Scientist: The target is a Halobacteriales protein annotated as polyketide cyclase / dehydrase and lipid transport, possibly one domain of it: MRTVEVSRFVAAPPAAVGNAVTAESLVAFEGTFSVRDVEEREGEWLVAASARGLDASFRVTETDAGWRVEQAGGAGPFETLTTEVSWRAENEGARVTATSTVSLGLPIAAVTDRIAAWKRRGELERFLDALADAV

The starting nanobody, numbered sequentially along its chain, is: QVQLQESGGGLVQAGGSLRLSCAASGRTFSNLIMGWFRQAPGTEREFVAAIFWNDGWTYYADSVKGRFTISIDKAKNTVYLQMNSLKPEDTAVYYCAALARDRGGETKNYWGQGTQVTVSS

Structure prediction before any mutation:
Amino acid sequence: MRTVEVSRFVAAPPAAVGNAVTAESLVAFEGTFSVRDVEEREGEWLVAASARGLDASFRVTETDAGWRVEQAGGAGPFETLTTEVSWRAENEGARVTATSTVSLGLPIAAVTDRIAAWKRRGELERFLDALADAV
Amino acid sequence: QVQLQESGGGLVQAGGSLRLSCAASGRTFSNLIMGWFRQAPGTEREFVAAIFWNDGWTYYADSVKGRFTISIDKAKNTVYLQMNSLKPEDTAVYYCAALARDRGGETKNYWGQGTQVTVSS
Repeated sequence: MRTVEVSRFVAAPPAAVGNAVTAESLVAFEGTFSVRDVEEREGEWLVAASARGLDASFRVTETDAGWRVEQAGGAGPFETLTTEVSWRAENEGARVTATSTVSLGLPIAAVTDRIAAWKRRGELERFLDALADAV
Repeated sequence: QVQLQESGGGLVQAGGSLRLSCAASGRTFSNLIMGWFRQAPGTEREFVAAIFWNDGWTYYADSVKGRFTISIDKAKNTVYLQMNSLKPEDTAVYYCAALARDRGGETKNYWGQGTQVTVSS
């Protein structure tokens, strides 16, 4: 299992970042999946998403500093995936940080989980870029 | 049960090319990731290449990058390894591996039986 962290300055106030970060955008902005449905229940959101040939589900919850996204019930392209997104004021904008813990599940985990980490880094970078464009 | 069947191995001269195939069959719900590993005599099995089924994202070991290409045919549940500019150190048994979800929703990994690639100088 491996953890990756990326962060980016966004030239928008923290409130604008908070408005742009939703259960839908947390999944869609990574660019891997299209969101098909978002269902809210009891303090969490269930996001149904798809990519060519794969249906995936994500559980999204609010945290004190932002949001947590988990790959739900074994649905998704990784064996495990948990992501946390948070932001804070920085200069005249915001610093947005995304941190993922991921396992690929292929044999020889010491090598293959590094592959998962490199893939997640690219996905988180796309999320941050899309977020910066949306604000 | 998911079964992986490799084919396409053989003997080739240095500088030559081979294309390996690995067909996935059985009662899998979906393939998630497929990859290739290899083992030369007296060594540990090493990673060669992987591809994510959903978006086609690929990753290669440094020793094969630029020479090998992994690809998929989703309709045939098949992964390929195009091996170009082969070197004697590429001589190994090549194994297909998969991460797949079964009908019960469990994610499991699977190995093929292997196919021999021999590169002569």

Colleague: All structures and outcomes here come from computation, not from laboratory measurement.

Scientist: What does N54Y do in the binder's CDR2?

Colleague: It is predicted to strengthen binding, and this candidate becomes the incumbent. Asparagine rests against only the target's L54, whereas tyrosine also reaches T32, F33, A51 and P77. The broad ring probably covers this largely nonpolar patch better, although a few contacts elsewhere are lost.

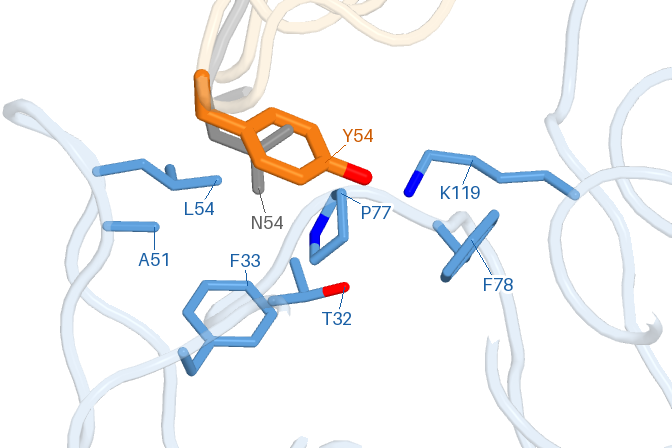
N54Y, with the old side chain gray, the new one orange, and target residues including T32, F33, L54 and P77 blue. In every panel, a dashed line is a polar contact in that particular model; the text counts only contacts that most of the models share.

Scientist: What about A100Y in CDR3?

Colleague: Predicted binding is essentially unchanged, so alanine stays. Neither side chain makes a lasting contact with the target, so the added ring seems to have nothing to hold.

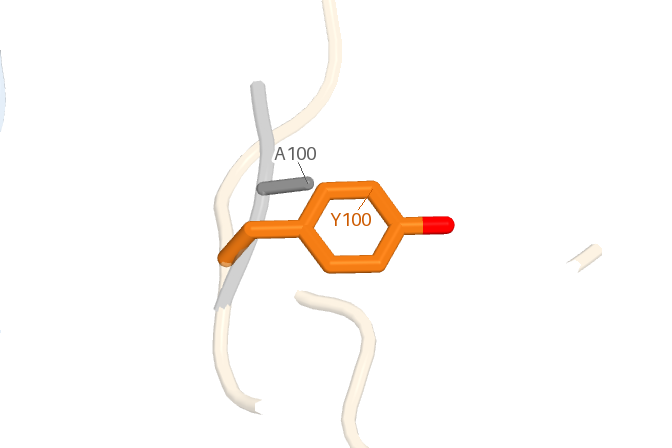
A100Y, with no target residue near enough to draw.

Scientist: And K108S, in the same loop?

Colleague: Predicted binding is stronger, and the mutation is kept. Neither residue engages the target steadily, so direct contacts do not explain it. The effect may be indirect: binder R101 now lies against target E79 and hydrogen-bonds to the backbone of L104, while binder F52 gains target I115.

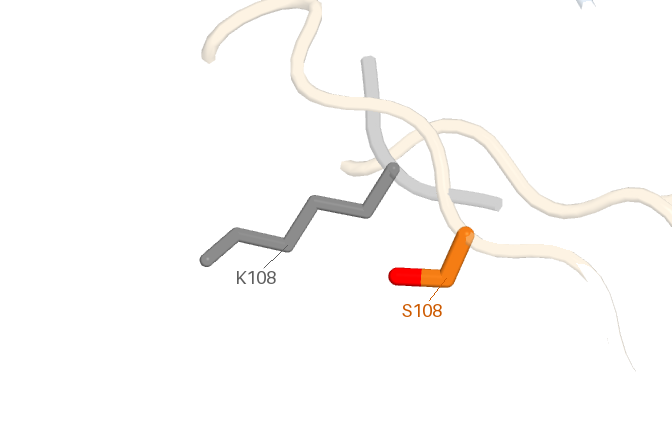
K108S, with no target residue in drawing range.

Scientist: How does R101K fare in CDR3?

Colleague: It is predicted to weaken binding, so arginine remains. Lysine gives up arginine's contacts with target F78, E79 and L104 and bonds to the backbone of G74 instead, as the binder shifts. Keeping the positive charge is apparently not enough to preserve the loop's placement here.

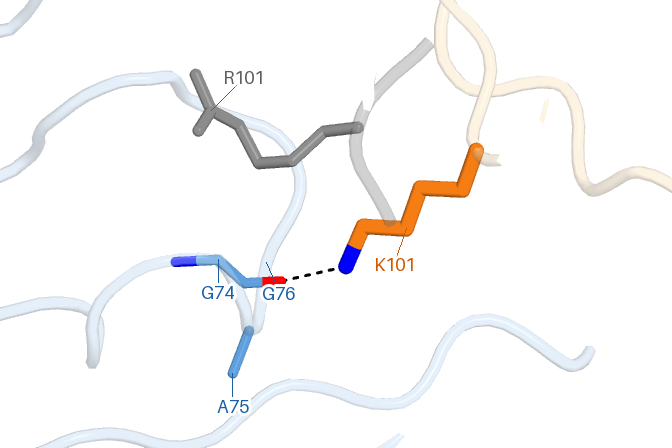
R101K near target G74, A75 and G76, with the old binder overlaid on the new pose.

Scientist: What happens with Y54I in CDR2?

Colleague: Predicted binding is much weaker, and tyrosine stays. Isoleucine meets target F33, A51 and L54, but loses the contact with P77 and the hydrogen bond to K119 that tyrosine makes in the incumbent. The binder also moves, and its R101 lets go of target L104. Hydrophobicity alone seems a poor substitute for a long ring with a hydroxyl.

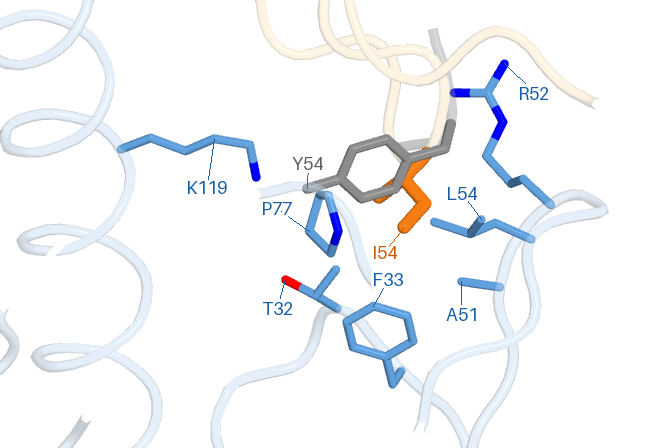
Y54I among target F33, A51, L54, P77 and K119.

Scientist: And G105S in the binder's CDR3?

Colleague: This candidate is predicted to bind more weakly and is dropped. Both residues only graze target G74, though binder R101 loses its contact with target E79. Glycine may allow a useful loop shape, but the contacts say little.

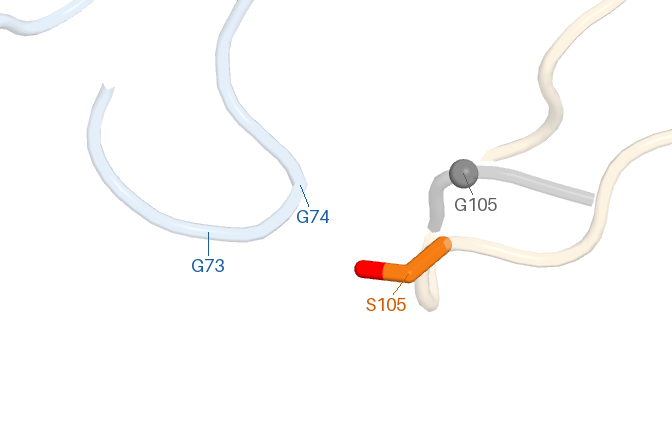
Binder G105S beside target G73 and G74.

Scientist: Suppose S30W in CDR1 comes with A50V and D55W in CDR2?

Colleague: Predicted binding is far weaker, with no reliable placement of the binder, so none is kept. In the incumbent, S30 skims target G53 and L54, A50 skims target I115, and D55 forms a salt bridge with target K119. Added bulk or the lost charge pair could be responsible, but no single mutation can be blamed.

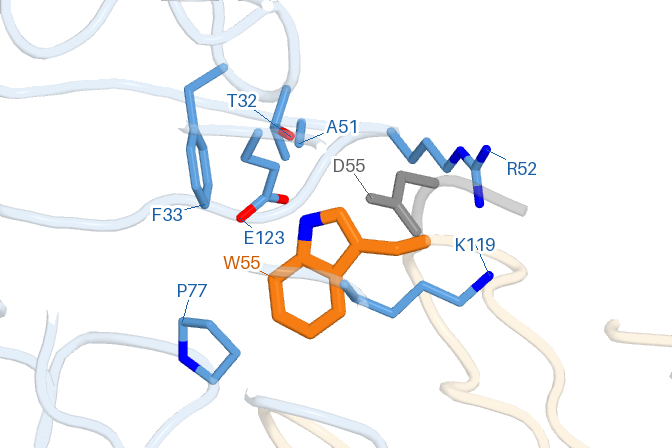
D55W with target residues including T32, K119 and E123.

Scientist: What about S30D alone?

Colleague: It weakens predicted binding, so serine stays. Serine's faint contact with target G53 and L54 gives way to no steady contact at all. A charge may be unwelcome beside these uncharged residues, though the evidence is thin.

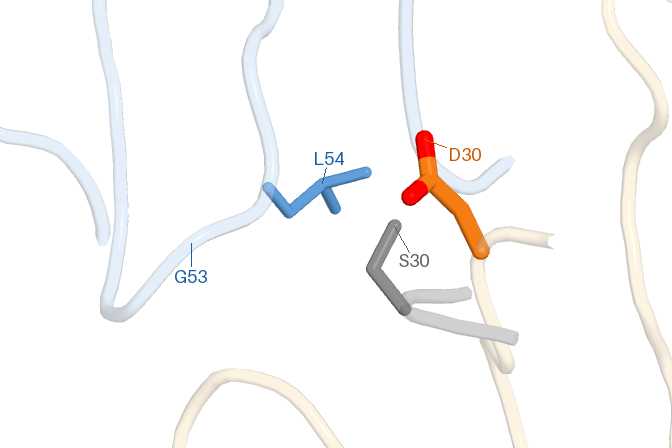
S30D near target G53 and L54.

Scientist: What does Y59N do in CDR2?

Colleague: Binding is predicted to weaken, and the incumbent stands. Tyrosine lies against both I115 and W118 on a target helix, while asparagine keeps only I115. A small polar side chain probably covers that hydrophobic surface poorly. Binder F52 and R101 also lose contacts.

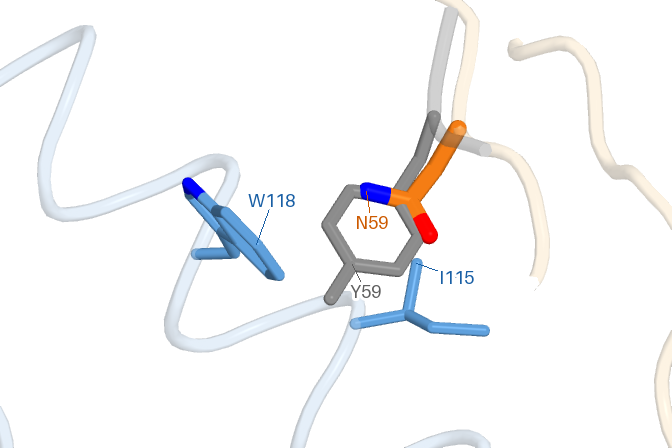
Y59N against target I115 and W118.

Scientist: How about W57Y in CDR2 together with A100Y in CDR3?

Colleague: The pair is predicted to strengthen binding, and both carry forward. Tryptophan spreads over target I115, W118 and K119; tyrosine keeps only K119 but adds a hydrogen bond to its backbone. Binder position 100 just brushes target L106 either way. Elsewhere, binder R101 gains a bond to the backbone of target F78, and binder T107 meets target P107. Since A100Y alone makes little difference on an earlier incumbent, W57Y is the likelier contributor.

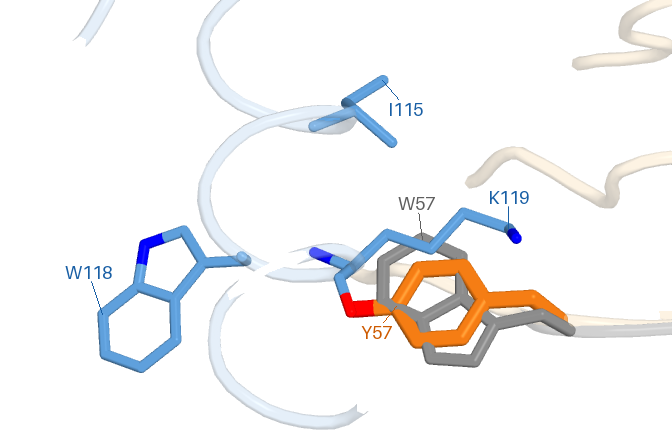
W57Y beside target I115, W118 and K119.

Scientist: And L99F in CDR3?

Colleague: Predicted binding is weaker, so the candidate is set aside. Leucine lightly touches target L106, P107 and T112, and phenylalanine presses more firmly on L106 and P107. However, binder I33, T107 and W111 lose their contacts with target L106, P107 and I108, respectively. In these surroundings, the ring may displace its neighbours.

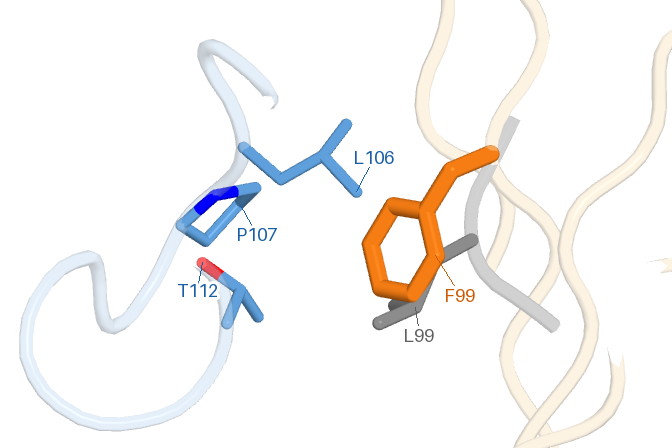
L99F with target L106, P107 and T112.

Scientist: What if Y57F is combined with R101S?

Colleague: Together they are predicted to weaken binding greatly, and neither is kept. Phenylalanine sits against target W118 and K119 but has no hydroxyl to bond to the K119 backbone. Serine loses arginine's hydrogen bonds to the target backbone at P77, F78 and L104. Both losses plausibly matter, but their shares cannot be separated.

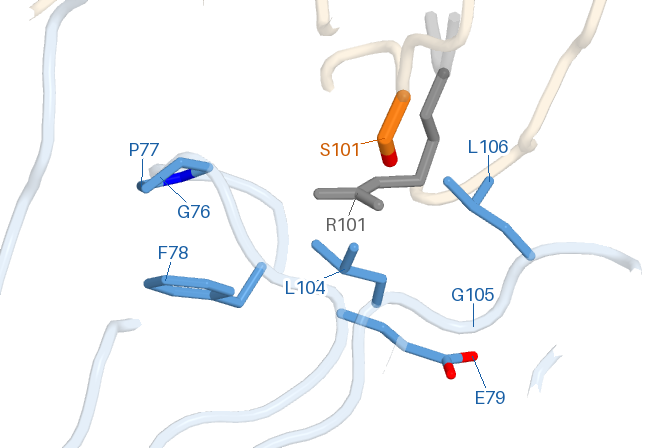
R101S near target P77, F78 and L104.

Scientist: How does R101K behave on the present incumbent?

Colleague: Again predicted binding is weaker, and the incumbent holds. Lysine keeps the bond to the backbone of target F78 but loses those to P77 and L104. Arginine's broad guanidinium group can probably span backbone oxygens that lysine's single amine cannot reach together.

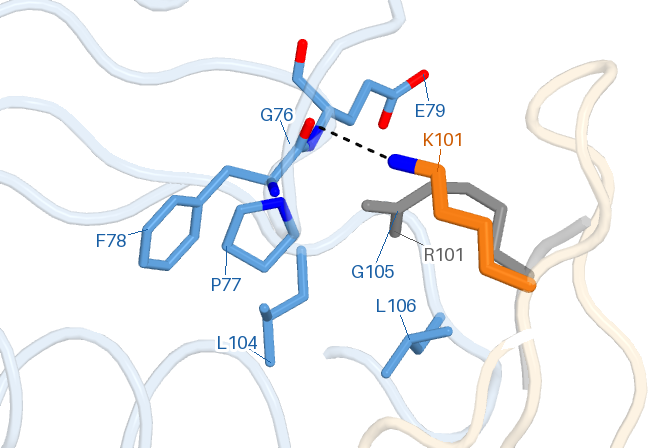
R101K with target P77, F78, E79 and L104.

Scientist: And Y57E in CDR2?

Colleague: It is predicted to weaken binding, so tyrosine remains. Glutamate forms salt bridges with target K119 and R126, but sacrifices the ring's packing and backbone bond at K119. Binder Y54 also loses its bond to that lysine. The new charge pairs apparently do not repay those losses, perhaps because charged groups are costly to pull from water.

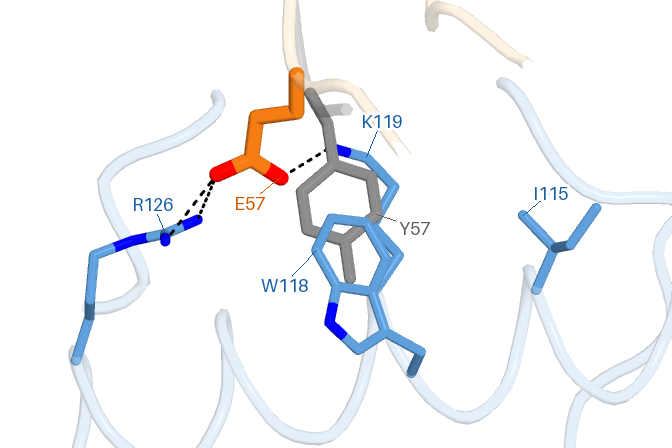
Y57E near target I115, W118, K119 and R126.

Scientist: What about L99F, R101K and T107G together in CDR3?

Colleague: Predicted binding is stronger, and all three enter the incumbent. F99 now nestles against target L106, P107, I108 and T112. K101 drops arginine's bonds to target P77 and F78, but keeps the one to L104 and lies along L106. Where threonine presses on target P107, glycine only skims G105, L106 and P107.

L99F and R101K each weaken predicted binding alone on the same incumbent, so context matters. Removing threonine's side chain may give the other two room to settle, but there is no candidate with T107G alone to establish its part.

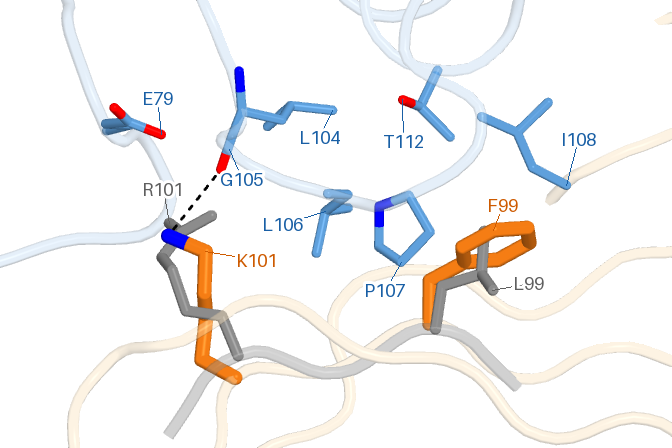
R101K and L99F with target L104, L106, P107, I108 and T112.

Scientist: What do D55H and Y57A in CDR2 do alongside F99S in CDR3?

Colleague: They are predicted to weaken binding sharply, leaving no dependable bound arrangement, and are discarded. They remove the carboxylate and ring that hold target K119, plus the ring covering target L106, P107, I108 and T112. Stripping both regions is probably too much, though the individual effects are unknown.

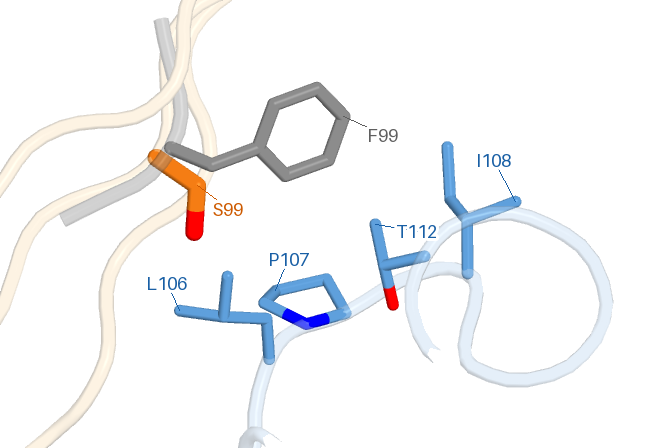
F99S near target L106, P107, I108 and T112, with the variant overlaid on the earlier design's pose.

Scientist: And A50L, F52L and D55N, all in CDR2?

Colleague: Predicted binding is much weaker, with no trustworthy pose, so the incumbent is retained. There, A50 is just within reach of target I115, F52 rests on target L104, I115 and K119, and D55 touches target T32 and pairs with K119. Crowding, loss of the ring and loss of the charge are all possible causes.

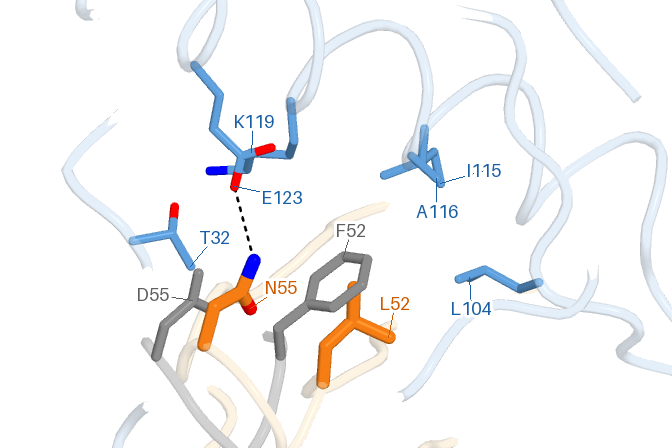
D55N and F52L with target T32, L104, I115, K119 and E123.

Scientist: Which design is best overall?

Colleague: The one carrying N54Y, W57Y, L99F, A100Y, R101K, T107G and K108S. Its predicted binding is far stronger than the starting nanobody's, and its interface is modelled with confidence. Its sequence is: QVQLQESGGGLVQAGGSLRLSCAASGRTFSNLIMGWFRQAPGTEREFVAAIFWYDGYTYYADSVKGRFTISIDKAKNTVYLQMNSLKPEDTAVYYCAAFYKDRGGEGSNYWGQGTQVTVSS

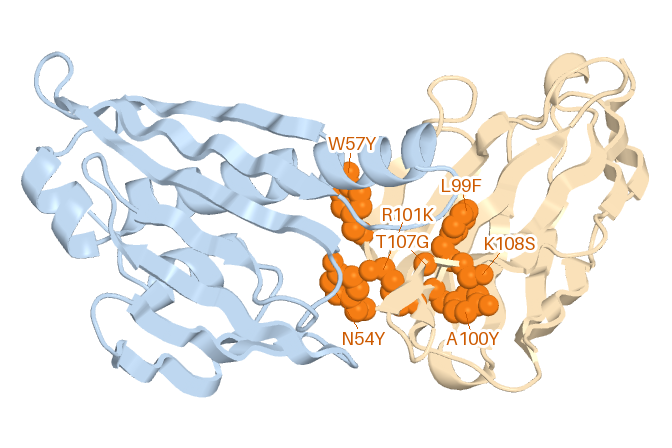
The whole final complex, with the target pale blue, the binder pale orange and side chains that differ from the start as orange spheres.

Scientist: So what does this target want from a binder?

Colleague: In CDR2, the predictions favor aromatic rings with well-placed polar groups. Binder Y54 covers target T32, L54 and P77, and joins D55 and Y57 in bonding to target K119. Binder F52 and Y59 cover the target helix around I115, while framework F37, F47 and W111 add hydrophobic contacts across target I108, V111 and I115.

In CDR3, they favor phenylalanine at 99 against target L106, P107, I108 and T112, and a long hydrogen-bond donor at 101 reaching the target's L104 backbone. F99 and K101 are favored only in combination with each other and G107; otherwise leucine and arginine do better. Serine is preferred to lysine at binder 108, and glycine to serine at 105.

They argue against replacing the binder's rings at 54, 57 and 59 with the nonaromatic residues tried, placing an acid at 30, or changing D55 together with its neighbours.